The target was a sigma factor, or possibly one domain of it, from an unclassified Paenibacillus. Sigma factors direct bacterial RNA polymerase to promoters. The site was a mostly helical surface with both nonpolar and charged side chains, bordered by a short loop and the C-terminal tail of the modelled chain.

Target sequence: MNEMDIKPWLIRMSQGDEEAFRAVYDLTRDQAYGLIYYLAPNKQEVPDIMSEVYIELIKSLDNYEQGQKFSSWFNGLIIRQVRNWKRKSWLAKESYAGKGEGSIFRTASFGVGRSSIPPE

Starting binder, a 118-residue nanobody: EVQLVESGGGLVQAGGSLRLSCAASGSISFIIQDRWYRQAPGKQRELVASIFLVDGTNYVDSVKGRFTISRDNAENTLYLQMNSLKPEDTAVYYCWDRGFGLRGKDYWGQGTQVTVSS

Here is the predicted structure of the unmutated complex.
């Protein structure tokens, strides 16, 4: 990743520019995919983990300080999201294996960021 | 204000097909991920299919090879093509949407009923 190429896009992305988000995705997707694929035991889950990473990027970009290398900061974010995904996947498998009603999680079994549930 | 509206549900015989649509009303931003969930009576809501951007798809095992999730970016419409339907696919189907300009906020549709008779 070229740190010079991404910095202007990160600034615009923090201001809500969706073209900037697409540029950031294009500049970072190989880094994210490669690290997620290496760390995740089930490659069918890679697209969902990619989504969690980019959602967290959007939510956490205000925590990125300009003096840091973005690629290193982003790697840390990716590693954290993969660990979170593995923990949730393990818990969901145990719940489904017939532990009765001990599980509180009633939505999709994998790490979906949720701010609300439909009123119905 | 964004509102998600599902359509395309209904009654169909086993082995039949339906195509669900989910359209956003109002101003929407770039869509990062879309999902379809379903909830059968007396059961927990479950993930059916997801799409990250336009090509990162995943499916629950029970629908693989029968259901296809897709998105038309020009119309900002999410689809679920459901083929070879079985009575156990009977449920209320919900779309779920996450957009960039929403700061990663989740939006849910109101649901559309799918009933598969034997």
């Amino acid at each position: 990743m070229n740190e010079m190429d991404i910095k202007p896009w990160l600034i615009r992305m923090s201001q809500g520019d969706e073209e900037a988000f697409r540029a950031v995705y294009d500049l970072t997707r190989d880094q994210a995919y490669g690290l997620i694929y290496y760390l995740a035991p089930n490659k069918q889950e890679v697209p969902d983990i990619m989504s969690e990473v980019y959602i967290e990027l959007i939510k956490s970009l205000d925590n990125y300080e300009q003096g840091q290398k973005f690629s290193s900061w982003f790697n840390g974010l990716i590693i954290r999201q993969v660990r979170n995904w593995k923990r949730k996947s393990w818990l969901a498998k145990e719940s489904y294996a017939g532990k009765g009603e001990g599980s509180i999680f009633r939505t999709a079994s994998f790490g979906v960021g949720r701010s609300s549930i439909p009123p119905e | 204000e964004v509102q998600l509206v599902e359509s395309g549900g209904g009654l169909v015989q086993a082995g039949g097909s339906l195509r669900l649509s989910c359209a956003a009303s109002g101003s929407i931003s770039f869509i990062i991920q879309d999902r379809w969930y379903r909830q059968a009576p007396g059961k927990q809501r479950e993930l059916v299919a997801s799409i990250f951007l336009v090509d990162g798809t995943n499916y629950v095992d029970s629908v693989k090879g029968r259901f296809t999730i897709s998105r038309d970016n020009a119309e900002n419409t999410l689809y679920l093509q459901m083929n070879s339907l079985k009575p156990e696919d009977t449920a209320v189907y919900y779309c779920w949407d996450r957009g960039f300009g929403l700061r990663g906020k989740d939006y849910w549709g109101q649901g559309t009923q799918v009933t598969v008779s034997s």

All structures and effects described here were computed, and none was measured. Residues are numbered sequentially along each chain, without an antibody numbering scheme.

In the starting model, all three of the binder's complementarity-determining regions (CDRs) met the target, while framework residue Trp108 rested against target Ile117 and Pro118. Each candidate was made from, and compared with, the current lead, which at first was the starting binder.

## Candidate 1

Introducing p.Arg98Gly gave a decline in predicted binding. In CDR3, Arg98 had formed a salt bridge with target Glu52 and lain against target Ile55. The glycine variant could not be placed reliably on the target. Removing the side chain presumably forfeited both interactions and may have made the loop more flexible. The starting binder remained the current lead.

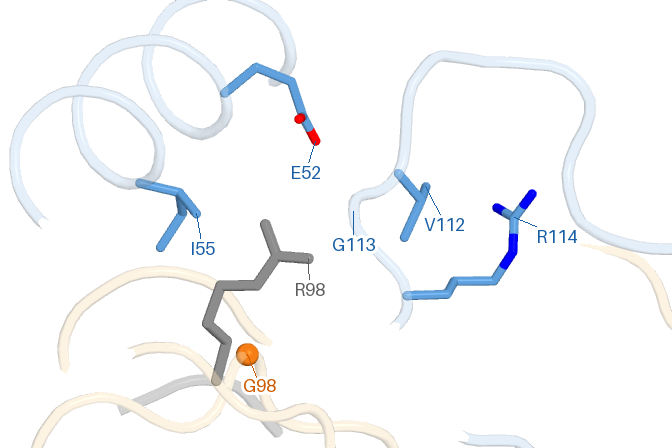
Close-up of p.Arg98Gly superimposed on the earlier pose, with the old side chain in gray, the new residue in orange and target residues, including Glu52 and Ile55, in blue. Dashes in these pictures mark polar contacts in a single prediction; the text follows the consensus of the predictions, so the two can differ.

## Candidate 2

Adding p.Leu53Lys to the binder was expected to make binding weaker. Leu53, in CDR2, had packed against target Tyr25, and no dependable pose emerged with lysine. A charged side chain may have been a poor substitute for a compact nonpolar one beside this ring. The mutation was dropped.

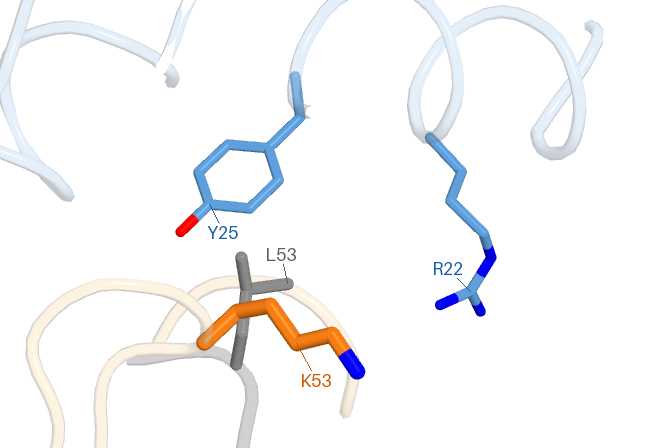
The p.Leu53Lys variant superimposed on the earlier pose, beside target Arg22 and Tyr25.

## Candidate 3

The change was p.Phe30Ile + p.Ile32Phe + p.Gln33Ala + p.Phe52Trp, and the binder's modelled hold on the target became looser. In CDR1, Phe30 had contacted target Glu18, Phe21 and Arg22, Ile32 had touched target Phe21 and Ile55, and Gln33 had hydrogen-bonded to target Asp48 and Ser51. In CDR2, Phe52 had lain against target Tyr25, Met50 and Ser51. The variant's placement was uncertain, so no single mutation could be blamed, and none was kept.

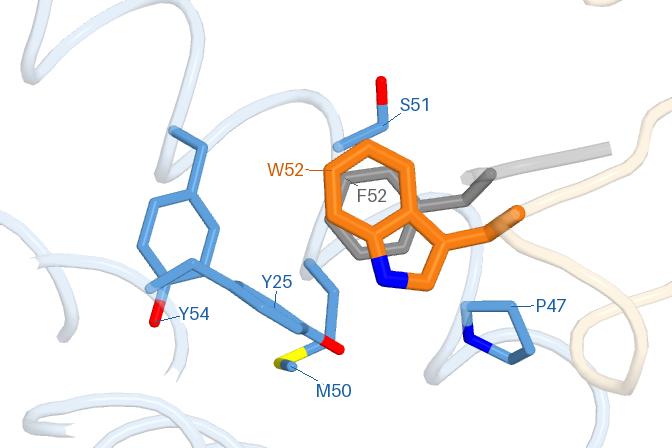
The p.Phe52Trp mutation superimposed on the earlier pose, near target Tyr25, Met50, Ser51 and Tyr54.

## Candidate 4

Binding was computed for p.Ile32Val + p.Gly56Ile, which neither helped nor hurt appreciably. The shorter binder Val32 still reached target Phe21 but no longer Ile55. In CDR2, Ile56 packed against target Pro47 and Met50, where glycine had only grazed the proline.

As the pose moved, binder Asp55 gained a hydrogen bond to target Tyr25. Binder Phe30 and Gln33 lost their hydrogen bonds to target Glu18 and Ser51, respectively, and binder Phe100 left target Asp17. Gains and losses may have cancelled, and the current lead was unchanged.

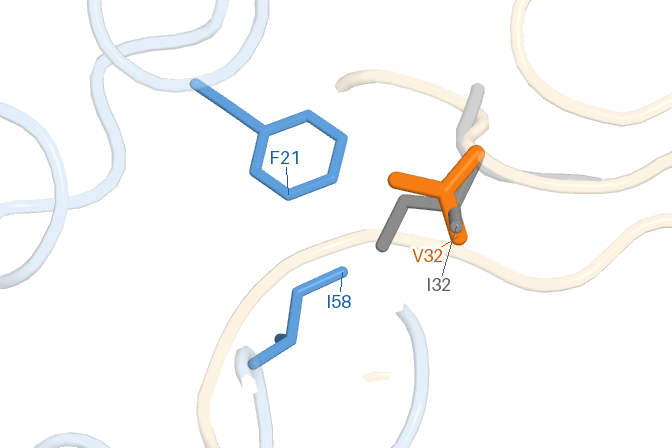
The p.Ile32Val mutation beside target Phe21 and Ile58, with the earlier binder superimposed on the new pose.

## Candidate 5

Introducing p.Val54Asp + p.Gly56Tyr brought an improvement in predicted binding. Binder Tyr56 added packing against target Pro47 and Met50, whereas CDR2 position 54 had no persistent contact before or after. The binder shifted, its Asp55 gaining a hydrogen bond to target Tyr25 and a salt bridge with target Arg29, and its Phe100 leaving target Met13. Either the packing or the new polar contacts could have contributed. Both mutations were carried forward.

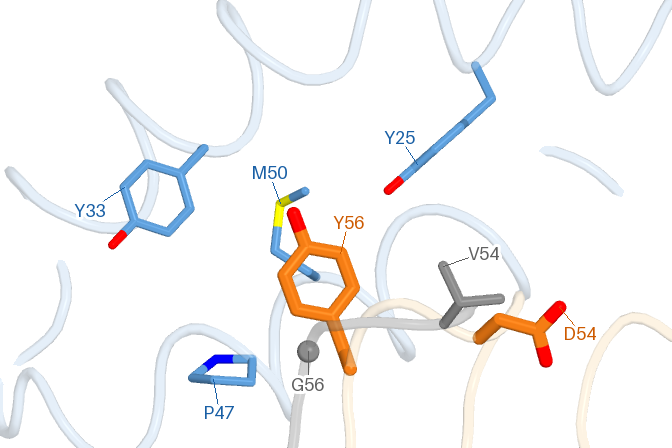
The p.Val54Asp + p.Gly56Tyr mutations with target Tyr25, Tyr33, Pro47 and Met50.

## Candidate 6

Adding p.Phe30Met + p.Ile32Val + p.Asn58Ser + p.Arg98Phe was predicted to make binding much tighter. In the current lead, Arg98 had only packed against target Ile55, whereas Phe98 covered target Ile55, Ile58 and Lys59. An aromatic ring plausibly suited these isoleucines and the aliphatic stem of the lysine.

Binder Met30 retained packing with target Glu18 and Phe21, added target Arg22 and made a backbone hydrogen bond to that glutamate. Binder Val32 stayed on target Phe21 and exchanged target Ile55 for Ile58. In CDR2, Ser58 hydrogen-bonded to target Asp48, which the asparagine had no longer steadily engaged.

In the altered pose, binder Arg35 and Arg103 formed salt bridges with target Glu52 and Asp62, respectively, and binder Phe100 returned to target Met13. The gain could not be apportioned among the mutations, and all four entered the current lead.

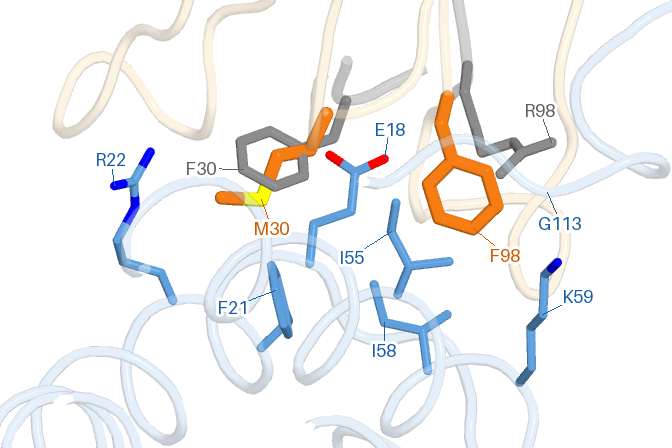
The p.Phe30Met + p.Arg98Phe mutations with target Glu18, Phe21, Arg22, Ile55, Ile58 and Lys59.

## Candidate 7

With p.Leu53Phe, the computed hold on the target was tighter. Binder Phe53 met target Phe21 and Tyr25, as leucine had, and binder Leu102 gained contact with target Gln15. The broader ring may have fitted these aromatic neighbours better, a nonpolar preference consistent with the earlier lysine result. This candidate became the current lead.

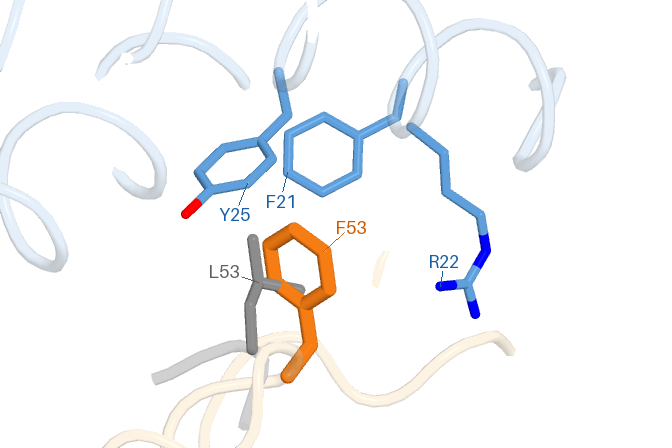
The p.Leu53Phe mutation beside target Phe21, Arg22 and Tyr25.

## Candidate 8

Binding was modelled for p.Gln33Leu, which hurt it severely. Leucine preserved packing against target Ile55 but could not reproduce the glutamine's hydrogen bond to target Ser51. The binder moved, and its Met30 lost the backbone hydrogen bond to target Glu18 along with packing against target Glu18 and Phe21. The amide may therefore have helped to position CDR1. Glutamine was retained.

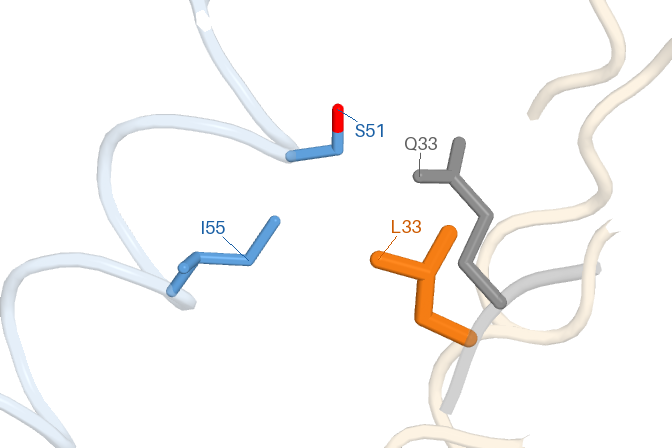
The p.Gln33Leu mutation beside target Ser51 and Ile55.

## Candidate 9

Introducing p.Phe52Trp led to a decline in computed binding. Both rings lay against target Ser51 and Tyr54. However, the pose changed, separating binder Gln33 from target Ile55 and binder Tyr56 from target Pro47. The bulkier indole seemed to fit only at its neighbours' expense, and it was not adopted.

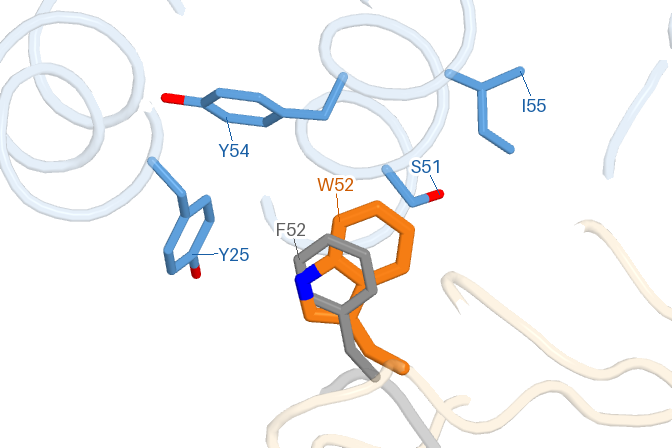
The p.Phe52Trp mutation among target Tyr25, Ser51, Tyr54 and Ile55.

## Candidate 10

Adding p.Phe52Tyr was expected to make binding much weaker. Binder Tyr52 hydrogen-bonded to target Asp48 and the backbone of target Pro47, and it kept contact with target Ser51. It lost target Tyr54, however, and the repositioned binder's Leu102 left target Gln15. The new hydrogen bonds apparently did not compensate for the lost packing, and the current lead stood.

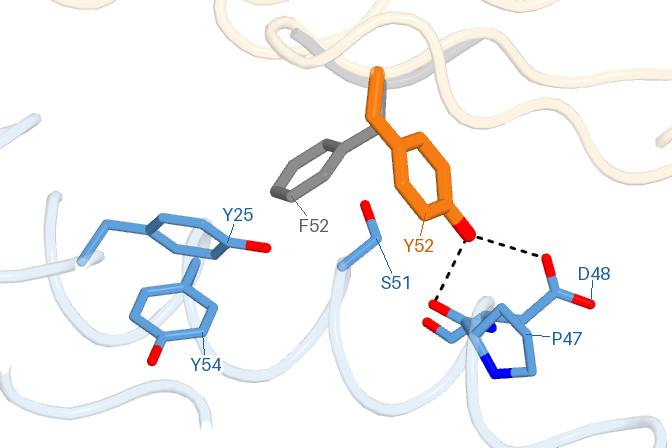
The p.Phe52Tyr mutation among target Tyr25, Pro47, Asp48, Ser51 and Tyr54.

## Candidate 11

The change was p.Phe52Thr, and the predicted hold became far looser. The small threonine merely brushed target Ser51 and no longer packed against target Tyr54. As the pose shifted, binder Leu102 lost target Gln15, and the salt bridge from binder Arg103 to target Asp62 broke. Threonine was probably too short to fill the space, and phenylalanine was kept.

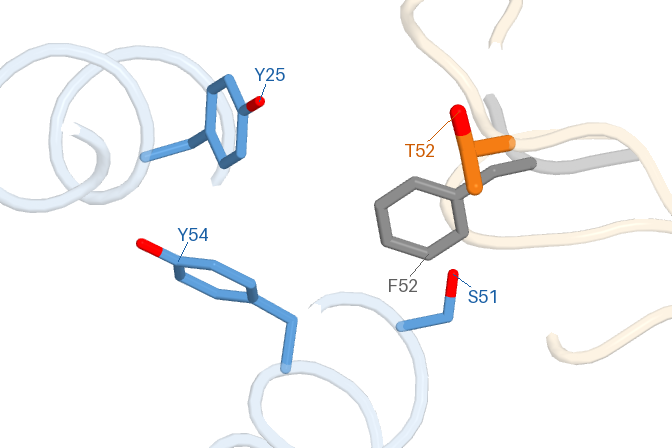
The p.Phe52Thr mutation beside target Tyr25, Ser51 and Tyr54.

## Candidate 12

Binding was computed for p.Tyr56Lys, which helped it. Binder Tyr56 had rested on target Pro47, whereas Lys56 had no lasting partner on the target. The contacts did not explain the improvement, although they indicated that packing from this position was dispensable. Lys56 joined the current lead.

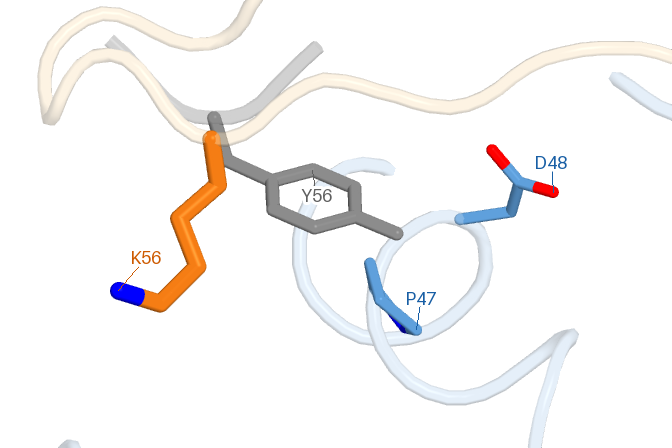
The p.Tyr56Lys mutation near target Pro47 and Asp48.

## Candidate 13

Introducing p.Phe52Tyr, now in the binder carrying Lys56, produced a steep decline in predicted binding. Tyrosine again touched target Ser51 and lost target Tyr54, this time without forming hydrogen bonds. In the shifted pose, binder Arg45 left target Pro118 and binder Leu102 left target Gln15. The repeat suggested that the added hydroxyl was poorly accommodated, and the mutation was discarded.

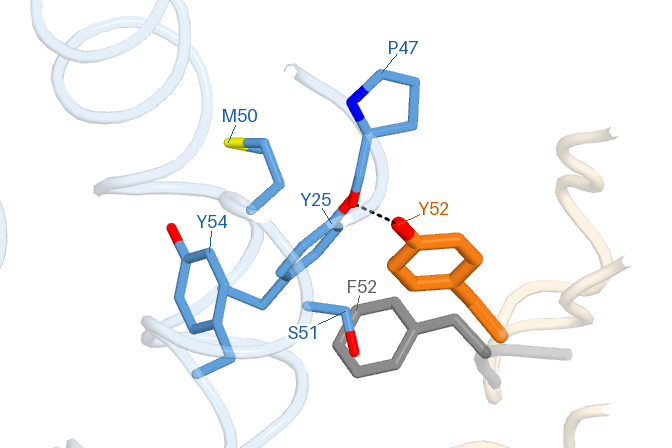
The p.Phe52Tyr mutation among target Tyr25, Pro47, Met50, Ser51 and Tyr54.

## Candidate 14

Adding p.Ser29Gly + p.Arg35Tyr + p.Asp54Trp + p.Phe100Pro was predicted to weaken binding greatly. Binder Ser29 had only skimmed target Glu18, but binder Arg35 had paired with target Glu52, and binder Asp54 by now hydrogen-bonded to target Tyr25. Binder Phe100 had nestled among target Met13, Gly16, Asp17, Glu18, Phe21 and Ile58. No trustworthy pose was obtained. Loss of the ring or of either polar interaction could have contributed, and the whole set was dropped.

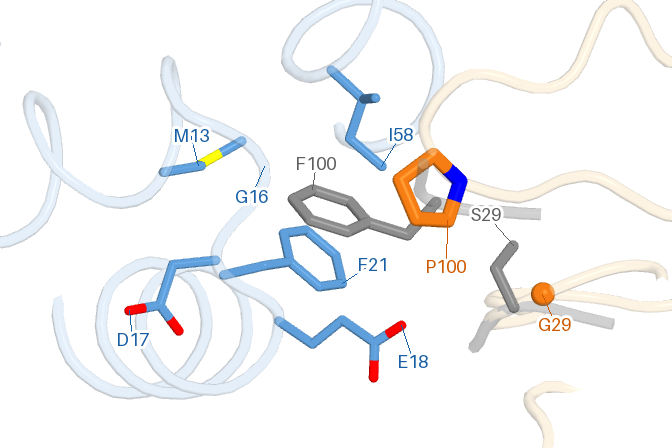
The p.Ser29Gly + p.Phe100Pro mutations superimposed on the earlier pose, with target Met13, Gly16, Asp17, Glu18, Phe21 and Ile58.

## Candidate 15

With p.Asp34Met + p.Arg103Gly, the modelled hold was much looser. Neither residue at CDR1 position 34 engaged the target consistently. In CDR3, Gly103 lacked the arginine's salt bridge with target Asp62 and scarcely reached target Ile58 and Lys59. Binder Met30, Arg45 and Leu102 also lost target Phe21, Pro118 and Gln15, respectively. The missing charge pair was a plausible cause, but an indirect effect of binder Met34 could not be excluded. Neither mutation was kept.

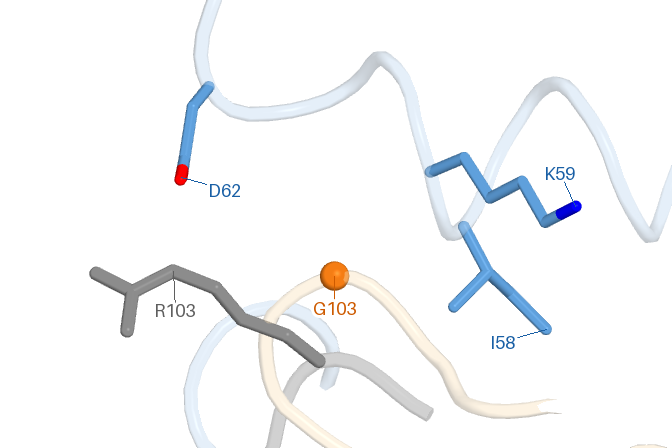
The p.Arg103Gly mutation beside target Ile58, Lys59 and Asp62.

## Candidate 16

Binding was modelled for p.Gln33Leu + p.Arg103Gly, which impaired it sharply. The pair removed the side chains that had bonded to target Ser51 and Asp62, and the binder could no longer be positioned with confidence. This agreed with candidates 8 and 15 but did not isolate the arginine's role, since p.Gln33Leu alone had been very damaging. The current lead was unchanged.

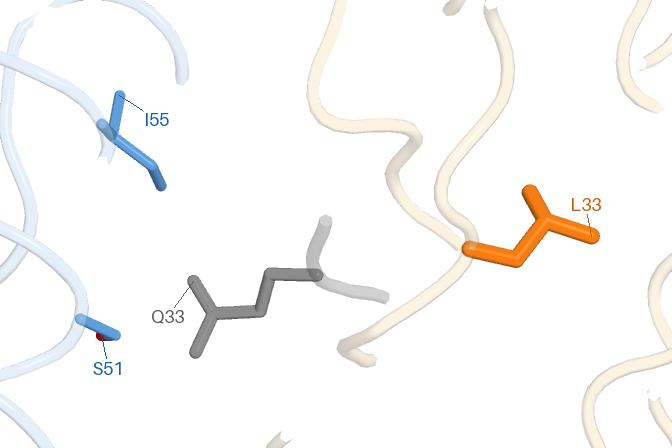
The p.Gln33Leu mutation superimposed on the earlier pose, beside target Ser51 and Ile55.

## Candidate 17

Introducing p.Ser58His resulted in a decline in predicted binding. Binder Ser58 had hydrogen-bonded to target Asp48. Histidine instead bonded to the backbone of target Gln44 and packed against target Pro47 and Asp48. A small hydroxyl directed at the carboxylate may have been worth more than this wider contact, and serine was retained.

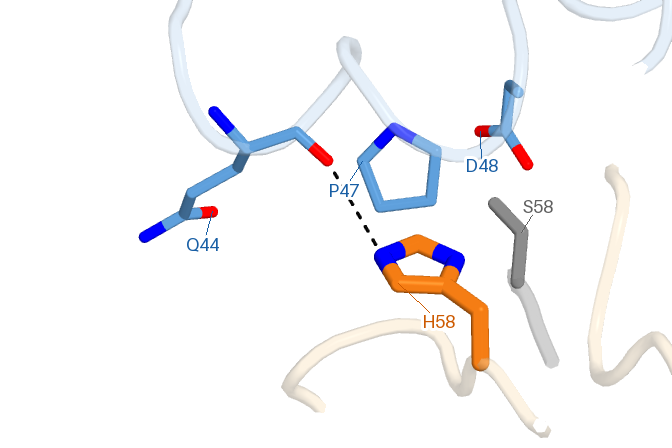
The p.Ser58His mutation beside target Gln44, Pro47 and Asp48.

## Final design and target preferences

Candidate 12 was the best overall, with far stronger predicted binding than the starting nanobody. It carried p.Phe30Met + p.Ile32Val + p.Leu53Phe + p.Val54Asp + p.Gly56Lys + p.Asn58Ser + p.Arg98Phe.

Final sequence: EVQLVESGGGLVQAGGSLRLSCAASGSISMIVQDRWYRQAPGKQRELVASIFFDDKTSYVDSVKGRFTISRDNAENTLYLQMNSLKPEDTAVYYCWDFGFGLRGKDYWGQGTQVTVSS

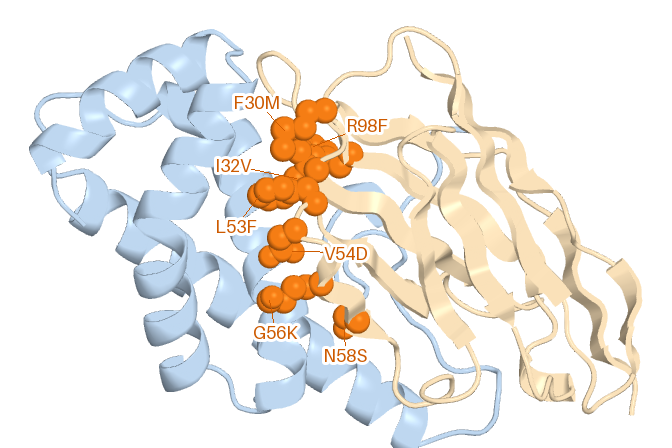
The whole final complex, with the target in pale blue, the binder in pale orange and side chains that differ from the start as orange spheres.

The predictions favored a nonpolar, largely aromatic core over target Phe21, Tyr25, Tyr54, Ile55 and Ile58. Single mutations supported phenylalanine at binder positions 52 and 53. Binder Met30, Val32, Phe98 and Phe100 completed this surface, although the evidence for those particular side chains came from combined mutations.

Around the core, the models favored matched polar partners. The clearest was binder Gln33 with target Ser51, followed by the small binder Ser58 with target Asp48. Binder Arg35 and Arg103 complemented target Glu52 and Asp62, and binder Asp54 bonded to target Tyr25, but none of these was tested alone. Binder position 56 needed no direct contact, and lysine was preferred there to tyrosine.

The predictions argued against enlarging, hydroxylating or removing the ring at binder position 52. They likewise disfavored leucine at binder position 33, lysine at 53, histidine at 58 and glycine at 98. Added hydrogen bonds were no guarantee of better predicted binding when they came at the cost of aromatic packing or an existing polar pair.